Antibody variants against cytochrome C biogenesis protein CcdA

The target is bacterial cytochrome C biogenesis protein CcdA: MKDAIIVFVTTASKKEAQNIAKILLQEKLAACAQILPQMESFYMWQGKIQRDKEFLMLIKSRKKLFLKLEKTIQKHHAYETPQIVALPFAKASDSYLKWMTSCLASK

The starting antibody Fv, with heavy (HC) and light (LC) chains each numbered sequentially, is: VH: QVQLVQSGAEVKKPGASVKVSCKASGYTSNNRAIHWVRQAPGQGLEWMGTIKYYIGAKNYAQKFQGRVSMTRDTSTSTVYMELSSLRYEDTAVYYCARDPRDRHGAPPGGGGRYLAYWGQGTLVTVSS VL: QSVLTQPASVSGSPGQSITISCTGTSSDDGDFDFISWYQQHPGKAPKLMIYEVSKRASGVSSRFSGSKSGNTASLTISGLQAEDEADYYCFSWIFSNKSVFGGGTKLTVL

Predicted structure:
């Protein structure tokens, strides 16, 4: 596998993240979905600094599945414009990449 | 401030279809989900589905799968709900509703799961 | 289909406090951190009263408050007034970005 990616997804609740994780694994769009502890998000909106409590998902997948992965997340996510951002793997162990290939859909 | 204005009352026969419109004014809500909720006479509120405005992603209540279609026209700030194969029990007031963040789009991580703005309702009567 | 269970009716006298409950199942049937409450007078569209369990919507009296414990959310109205007589609905997100209303509670002010 030469097209592995890690995808960052933000949710409003842990339950939402868990539901998305289960769906992605069931459809073989992710090899792994990790949910980090609650975080704070700061951003500017209407001239005021906003502070929200959110959850970050780390999703291991591959580039060729990204469009279907994104559409599936969008369907099950309550946010109008959720964060769905992918980074390529710079390096990974061969055994880990082999495992990911076995978990992911062929097409 | 957001105003949701719905199309007028309709009378339909069983087996027909109805298409109700919901137009946002005051602020363009091209990044806000619209929900459709109906209420039969003397009954409670029933969530029918939602459509995301920006990407058009849709989720329908299981009860309406196959009979409901939600669409949007971003150029006119209008959302549509179409219900097909109408039955007598589809007689109801149909509401559109949306979440309160309305001026410049929700930031990533923002957005509500609650219905702050409601249309006036559209009575659809199914009768022979 | 997820179910949010509300009592069919509650009543109270002017000036008293009343509480309306909204109970879901304990599993993936609802996200009780995002319960909202709606008031509906006859012939009118619903009005948002409480969102995210306990936050009051703009312009809503401080007589209205929300809370939760486990799988039960509660709407409390203190200083009950005649105009509070209405139907009240809880609302929650459920599995796969779907939502559901409770069955509704008719509040009568005696």
């Amino acid at each position: 596998m030469k097209d592995a990616i890690i995808v960052f997804v933000t949710t409003a609740s842990k339950k939402e993240a868990q539901n998305i994780a289960k769906i992605l694994l069931q459809e073989k769009l992710a090899a792994c979905a990790q949910i980090l502890p609650q975080m704070e998000s700061f951003y500017m909106w209407q001239g005021k600094i906003q502070r929200d409590k959110e959850f970050l998902m780390l999703i291991k997948s591959r580039k060729k599945l990204f469009l279907k992965l994104e559409k599936t997340i969008q369907k099950h996510h309550a946010y109008e414009t959720p964060q769905i951002v992918a980074l390529p793997f710079a390096k990974a162990s061969d055994s880990y990449l082999k495992w990911m290939t076995s978990c992911l859909a062929s097409k | 401030q957001v105003q949701l204005v719905q199309s007028g009352a309709e009378v339909k026969k069983p087996g027909a279809s109805v298409k109700v419109s919901c137009k946002a004014s005051g602020y363009t809500s091209n990044n806000r989900a619209i929900h459709w909720v109906r209420q039969a006479p003397g009954q409670g509120l029933e969530w029918m589905g939602t459509i995301k405005y920006y990407i058009g992603a849709k989720n329908y209540a299981q009860k309406f799968q196959g009979r409901v279609s939600m669409t949007r026209d971003t150029s006119t700030s209008t959302v549509y709900m179409e219900l097909s194969s109408l039955r007598y029990e589809d007689t109801a007031v149909y509401y559109c509703a949306r979440d309160p963040r309305d001026r410049h789009g929700a930031p990533p991580g923002g957005g509500g799961r609650y219905l702050a703005y409601w249309g006036q309702g559209t009575l659809v009567t199914v009768s022979s | 289909q997820s179910v949010l269970t509300q009592p069919a009716s509650v009543s109270g006298s002017p000036g008293q406090s009343i509480t309306i409950s909204c109970t879901g199942t304990s599993s993936d049937d609802g996200d009780f951190d995002f319960i909202s409450w709606y008031q509906q007078h006859p012939g009118k569209a619903p009005k948002l009263m409480i969102y995210e369990v306990s936050k009051r919507a703009s312009g809503v009296s401080s007589r209205f408050s929300g809370s939760k414990s486990g799988n039960t959310a509660s709407l409390t109205i203190s200083g009950l007034q005649a105009e509070d007589e209405a139907d009240y609905y809880c609302f929650s997100w459920i599995f796969s970005n779907k939502s559901v209303f409770g069955g509704g509670t008719k509040l009568t002010v005696l």

Every structure and binding outcome here comes from computation, not experiment.

Assume HC p.Asn31Asp, HC p.Arg113Phe and LC p.Phe95Leu are introduced. Is binding predicted to drop?

Prediction: No, it is predicted to rise. HC 113 trades a salt bridge with target Glu16 for packing against Ala12 and Ala78, whose small nonpolar side chains plausibly suit a phenyl ring. LC 95 moves from target Asn19 and Ile23 to Lys15 and Asn19, while HC Asp31 only grazes target Glu80. No mutation can be credited alone, and all three enter the baseline, the best design so far.

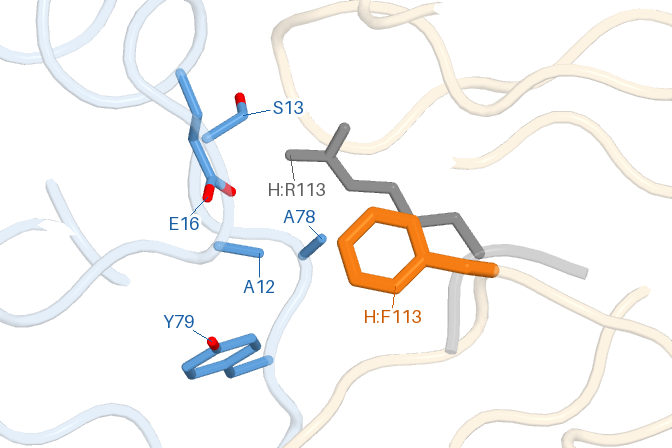
HC p.Arg113Phe, with the old side chain in gray, the new in orange, and target residues including Ala12, Glu16 and Ala78 in blue. The close-ups each come from a single predicted structure, whose polar contacts are dashed; the discussion ignores those that don't recur across predictions.

Do HC p.Lys52Tyr, HC p.Gly111Leu and LC p.Phe34Leu cost any binding?

Prediction: Yes, a large loss is expected. In the baseline, HC Lys52 hydrogen-bonds to the backbone of target Gln74, His77 and Tyr79, an arrangement tyrosine is unlikely to reproduce. HC Gly111 skims target Ala78 and Tyr79, and LC Phe34 rests on target Ala12. The variant cannot be placed reliably, so the cause is uncertain.

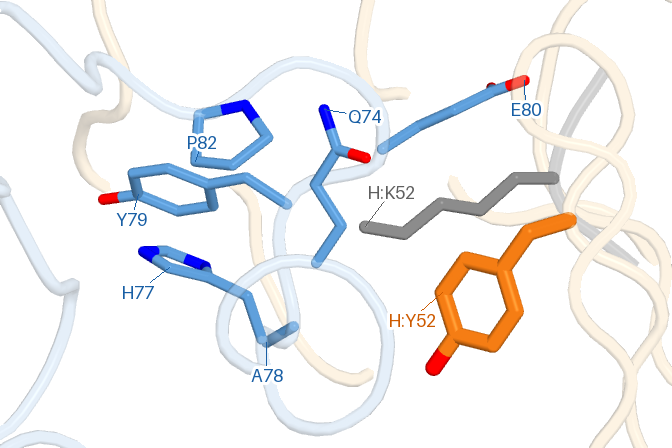
HC p.Lys52Tyr beside target Gln74, His77, Tyr79 and Glu80.

Would HC p.Arg103Pro and HC p.His104Trp leave the antibody binding any differently from the baseline?

Prediction: Yes, more weakly, as modelled. HC Arg103 lies against target Tyr43 and Trp45 and forms a salt bridge with Asp52. Proline instead meets target Glu80 and makes backbone hydrogen bonds with Thr81, while HC Trp104 firms up a faint contact with target Trp45. These apparently fail to replace what arginine provides, and the baseline stands.

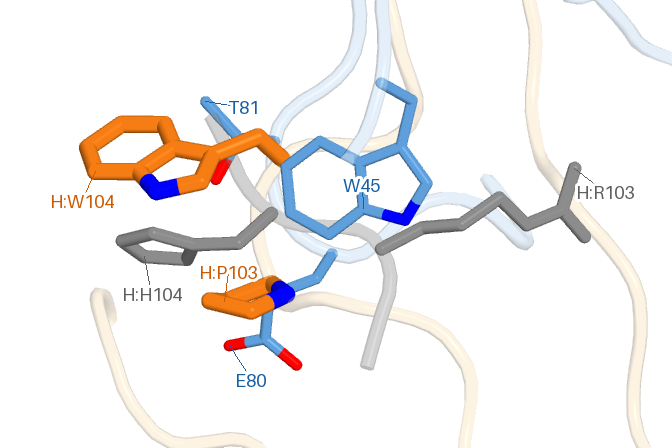
HC p.Arg103Pro and p.His104Trp near target Trp45, Glu80 and Thr81, with the old binder laid onto the new pose.

After HC p.Asp99Arg, how well does the antibody bind?

Prediction: Probably better than before. Aspartate has no steady target contact, whereas the longer arginine donates a hydrogen bond to the backbone of target Ala78. That reach seems to outweigh the hydrogen bonds lost from LC Gly30 and Asp31 to target Lys15 and Ser13. The mutation joins the baseline.

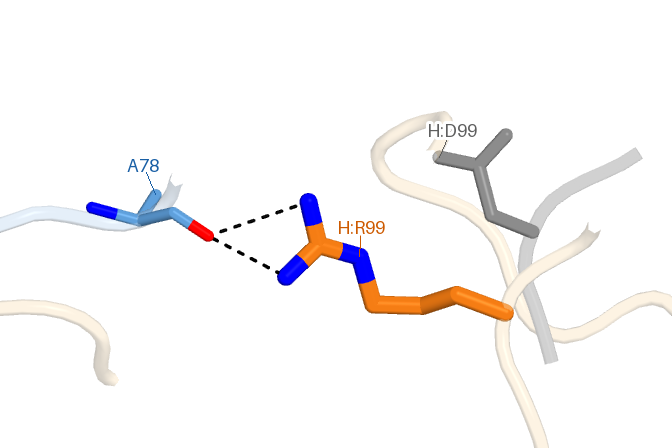
HC p.Asp99Arg beside target Ala78.

Which direction does binding move with LC p.Asn97Ser?

Prediction: Downward, as computed. Asparagine nestles against target His77 and Ala78, and the smaller serine exchanges that packing for a hydrogen bond to the His77 backbone. HC Lys58 also loses its backbone bond to target Lys75. Filling this spot may matter more than the new bond, and asparagine stays.

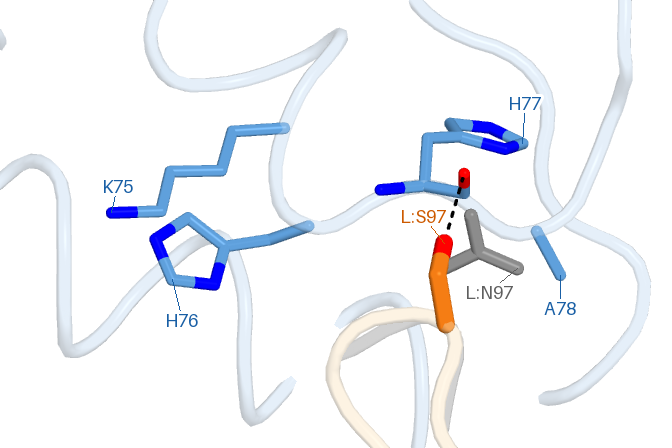
LC p.Asn97Ser with target His76, His77 and Ala78.

Suppose HC p.Asn59Asp, HC p.Arg103Thr and HC p.Pro108Glu are introduced. Is binding predicted to drop?

Prediction: Yes, it is predicted to drop sharply. No dependable complex emerges, leaving only the old contacts as clues. HC Asn59 hydrogen-bonds to the backbone of target Lys75, and HC Pro108 brushes target Thr81. Aspartate lacks asparagine's donor group, and threonine lacks the length and charge that HC Arg103 brings to target Tyr43, Trp45 and Asp52. Either could contribute.

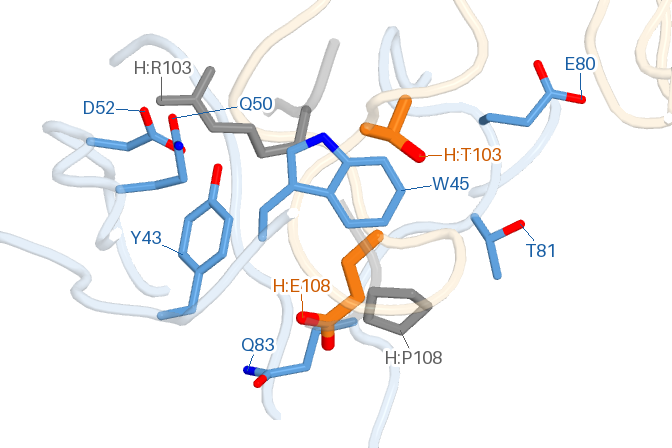
HC p.Arg103Thr and p.Pro108Glu near target Tyr43, Trp45, Asp52 and Thr81.

Do HC p.Lys52His, HC p.Arg103Ser and HC p.Gly105Leu cost anything in binding?

Prediction: Yes, the computed cost is large, and the variant has no trustworthy bound position. Histidine may be too short for lysine's bonds to target Gln74, His77 and Tyr79, and serine cannot keep arginine's salt bridge with target Asp52. HC Gly105 has no steady contact beforehand, though leucine could restrict its loop.

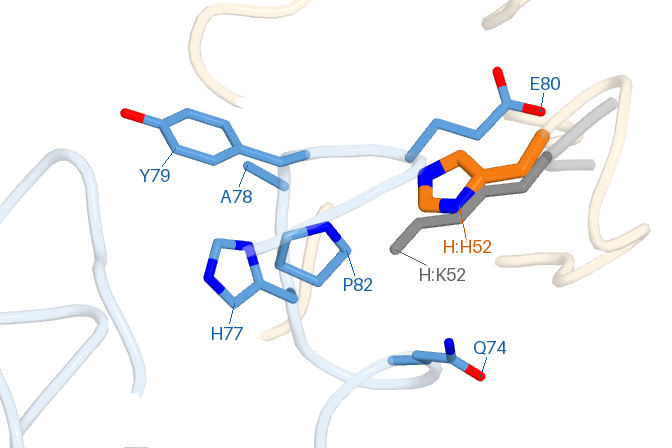
HC p.Lys52His beside target Gln74, His77 and Tyr79.

Would HC p.Pro108Glu, LC p.Leu95Ala and LC p.Ser96Pro make the antibody bind any differently?

Prediction: Yes, it is expected to bind far more weakly. Alanine loses leucine's packing with target Lys15 and Asn19. Proline at LC 96 sits against target His76 and His77 but lacks the hydroxyl for serine's bonds to Asn19 and His76. Neighboring LC Asn97 loses its packing too. HC 108 only grazes target Thr81 either way, which suggests the light-chain loop is the trouble.

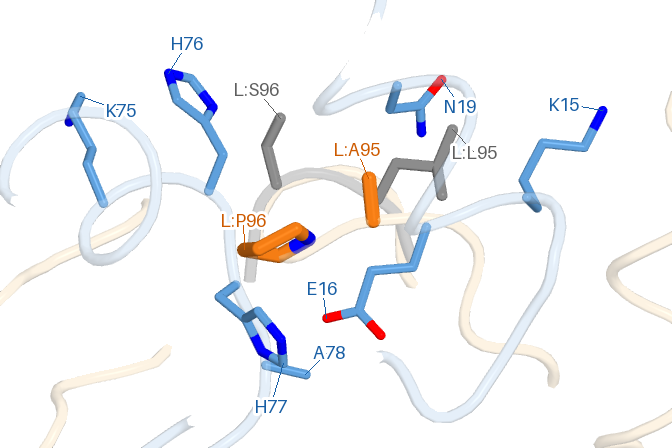
LC p.Ser96Pro and p.Leu95Ala with target Lys15, Asn19, His76 and His77.

After HC p.Lys52Asn and HC p.Lys58Trp, how well does the antibody bind?

Prediction: Probably far less well than before, with no reliable binding geometry. HC Lys58 bonds to target Lys75 through its backbone, which tryptophan could in principle preserve. Losing the long, charged HC Lys52 from target Gln74, His77 and Tyr79 is the likelier cause, though that change is not isolated.

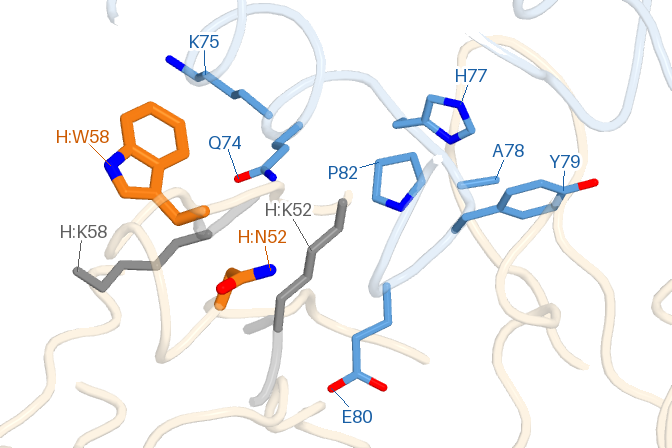
HC p.Lys52Asn and p.Lys58Trp near target Gln74, Lys75, His77 and Tyr79.

Which direction does binding move with HC p.Ala33Ser and HC p.Pro107Phe?

Prediction: Upward, as modelled. Serine keeps alanine's backbone hydrogen bond to target Glu80 and adds another through its hydroxyl. HC Arg99 gains packing and a salt bridge with that glutamate, although HC Lys52 and Tyr53 lose contacts there. HC Phe107 skims target Tyr43, as proline does, and also Gln83. Better pairing around Glu80 is a plausible explanation, but the mutations arrive together, and both enter the baseline.

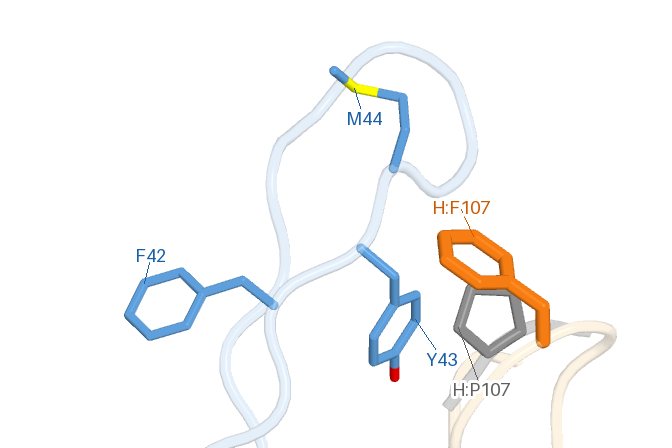
HC p.Pro107Phe beside target Phe42, Tyr43 and Met44.

Assume HC p.Arg32Phe, HC p.Tyr54Arg and LC p.Gly30Val are introduced. Is binding predicted to drop?

Prediction: Yes, it is predicted to drop. HC 32 loosens from target Glu80, HC 54 has no steady contact either way, and LC Val30 gains a backbone bond to target Lys15. The antibody shifts, losing HC Arg99's packing against target Glu80 and HC Arg103's hold on target Gln50. New contacts elsewhere apparently do not compensate.

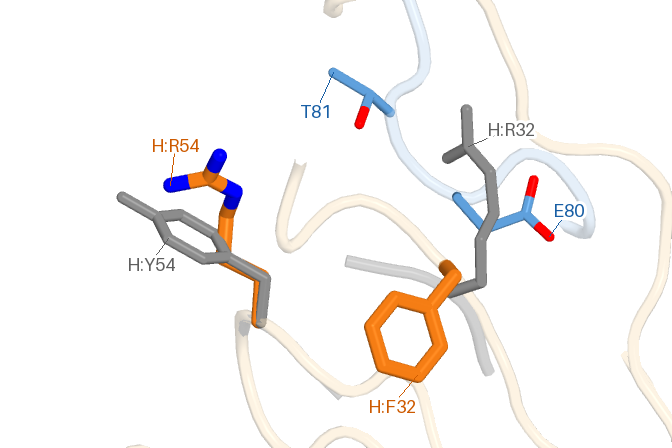
HC p.Arg32Phe and p.Tyr54Arg with target Glu80 and Thr81.

Do HC p.Asp102Lys, LC p.Asp28Gly and LC p.Asn97Ile cost any binding?

Prediction: Yes, a great deal of predicted binding is lost. Local contacts explain little: HC Lys102 packs more closely with target Trp45, LC Gly28 brushes target Lys15, and LC Ile97 still meets target His77 and Ala78. The damage may be indirect, since HC Lys52, Lys58 and Arg103 lose hydrogen bonds to target Gln74, Lys75 and Gln50, respectively.

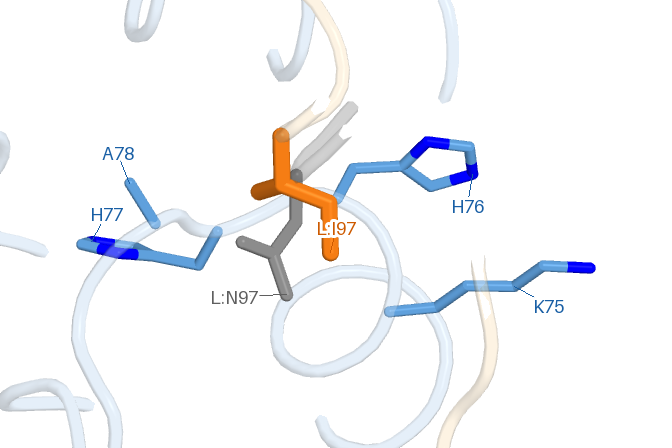
LC p.Asn97Ile beside target His76, His77 and Ala78.

Would HC p.Arg99Gln leave the antibody binding any differently from the baseline?

Prediction: Yes, weaker binding is expected. Shorter, neutral glutamine scarcely reaches target Ala78, giving up arginine's hydrogen bond there and its packing and salt bridge with Glu80. HC Lys52 and Tyr53 regain contacts with that glutamate, seemingly without making up the difference. This single mutation argues for length and positive charge, and arginine stays.

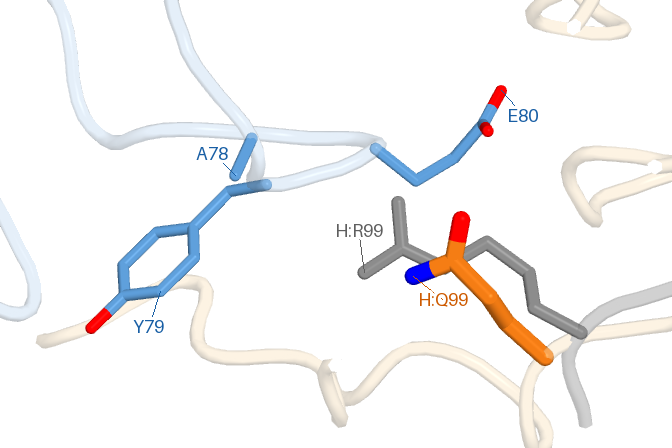
HC p.Arg99Gln with target Ala78, Tyr79 and Glu80.

After HC p.Asp102Val, HC p.Pro108Phe and LC p.Leu95Ile, how well does the antibody bind?

Prediction: Probably less well than before. HC Phe108 gains packing against target Tyr43, while HC Arg103 loses both that ring and its bond to target Gln50, so the two may compete. HC Lys52 also loses a bond to target Gln74. HC 102 still grazes target Trp45, and LC 95 keeps target Lys15 and Asn19.

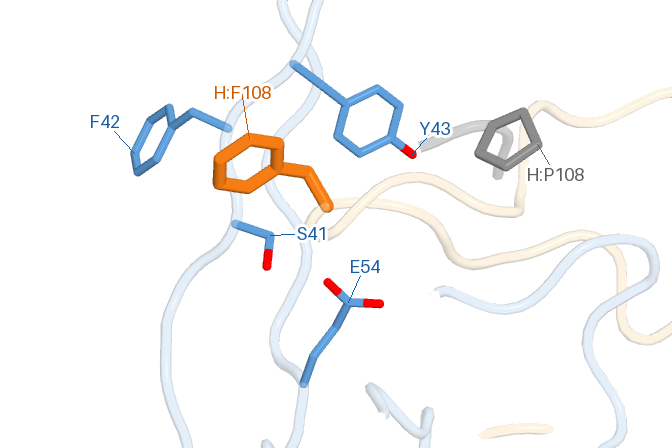
HC p.Pro108Phe near target Phe42, Tyr43 and Glu54, with the old binder laid onto the new pose.

Which direction does binding move with HC p.Asp102Arg?

Prediction: Nowhere; computed binding stays about flat. Both side chains touch target Trp45 only lightly, and arginine also brushes Gln50. HC Arg103 loses its links to target Gln50 and Asp52 but gains a backbone bond to Tyr43, while HC His104 settles against target Asp52. These exchanges may cancel, and the baseline keeps aspartate.

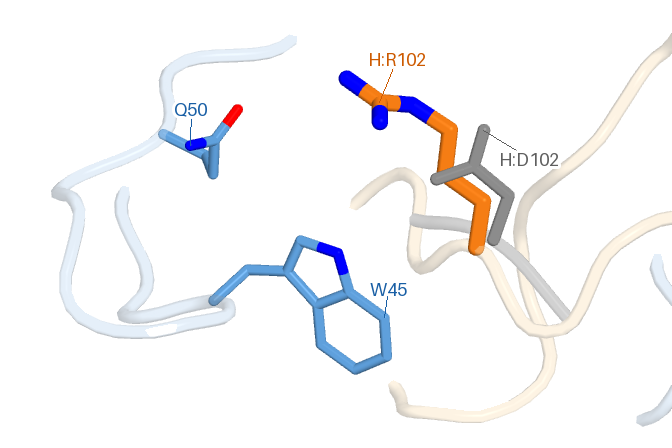
HC p.Asp102Arg beside target Trp45 and Gln50.

Suppose HC p.Phe107Ile is introduced. Is binding predicted to drop?

Prediction: No, it is predicted to stay about level. Isoleucine rests against target Thr81 and Gln83, where phenylalanine only skirts Tyr43 and Gln83. The closer packing brings no clear benefit, suggesting that either hydrophobic side chain serves. Phenylalanine is retained.

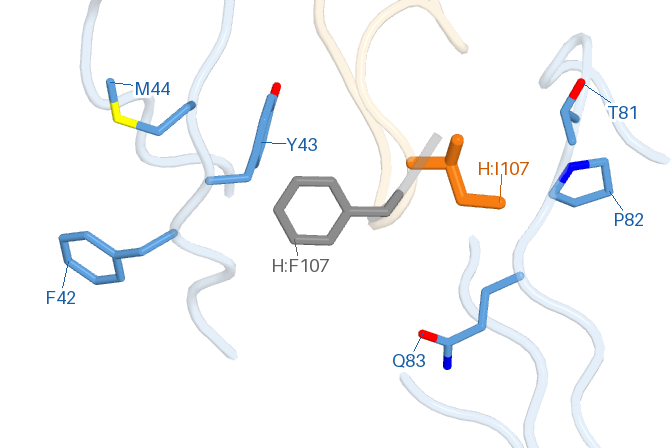
HC p.Phe107Ile with target Tyr43, Thr81 and Gln83.

The best design overall carries HC p.Asn31Asp, p.Ala33Ser, p.Asp99Arg, p.Pro107Phe and p.Arg113Phe, plus LC p.Phe95Leu. It is predicted to bind far better than the start, with a confidently modelled interface.

Its sequence is: VH: QVQLVQSGAEVKKPGASVKVSCKASGYTSNDRSIHWVRQAPGQGLEWMGTIKYYIGAKNYAQKFQGRVSMTRDTSTSTVYMELSSLRYEDTAVYYCARRPRDRHGAFPGGGGFYLAYWGQGTLVTVSS VL: QSVLTQPASVSGSPGQSITISCTGTSSDDGDFDFISWYQQHPGKAPKLMIYEVSKRASGVSSRFSGSKSGNTASLTISGLQAEDEADYYCFSWILSNKSVFGGGTKLTVL

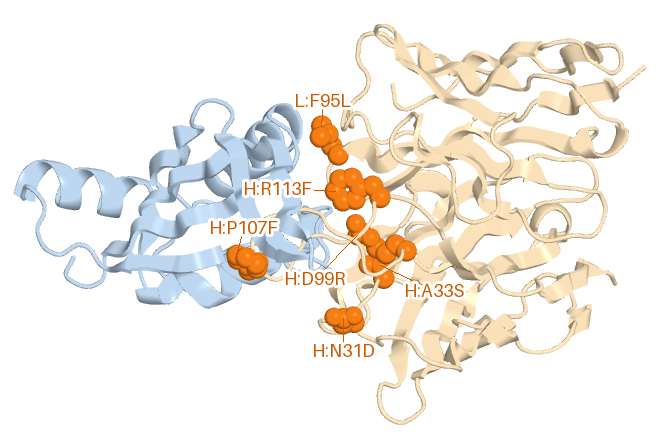
The final complex, with the target in pale blue, the antibody in pale orange and side chains that differ from the start as orange spheres.

What does this target want from a binder?

The predictions favor hydrogen-bond donors and positive charge facing the target stretch from Gln74 to Glu80. Arginine at HC 99 has the clearest support, from single mutations. Lysine at HC 52 and serine at HC 33 fit the same picture, though their evidence comes from combined changes. With that same caveat, the predictions favor arginine at HC 103 against target Tyr43, Trp45 and Asp52, and a nonpolar ring at HC 113 against target Ala12, Ala78 and Tyr79.

On the light chain, they favor leucine at LC 95 against target Lys15 and Asn19, a hydroxyl at LC 96 for target Asn19 and His76, and asparagine over serine at LC 97. HC 102 tolerates arginine, and HC 107 tolerates isoleucine. The predictions disfavor variants that replace HC Lys52, Arg99 or Arg103, strip contacts from LC 95 to 97, or add peripheral packing while established hydrogen bonds are lost.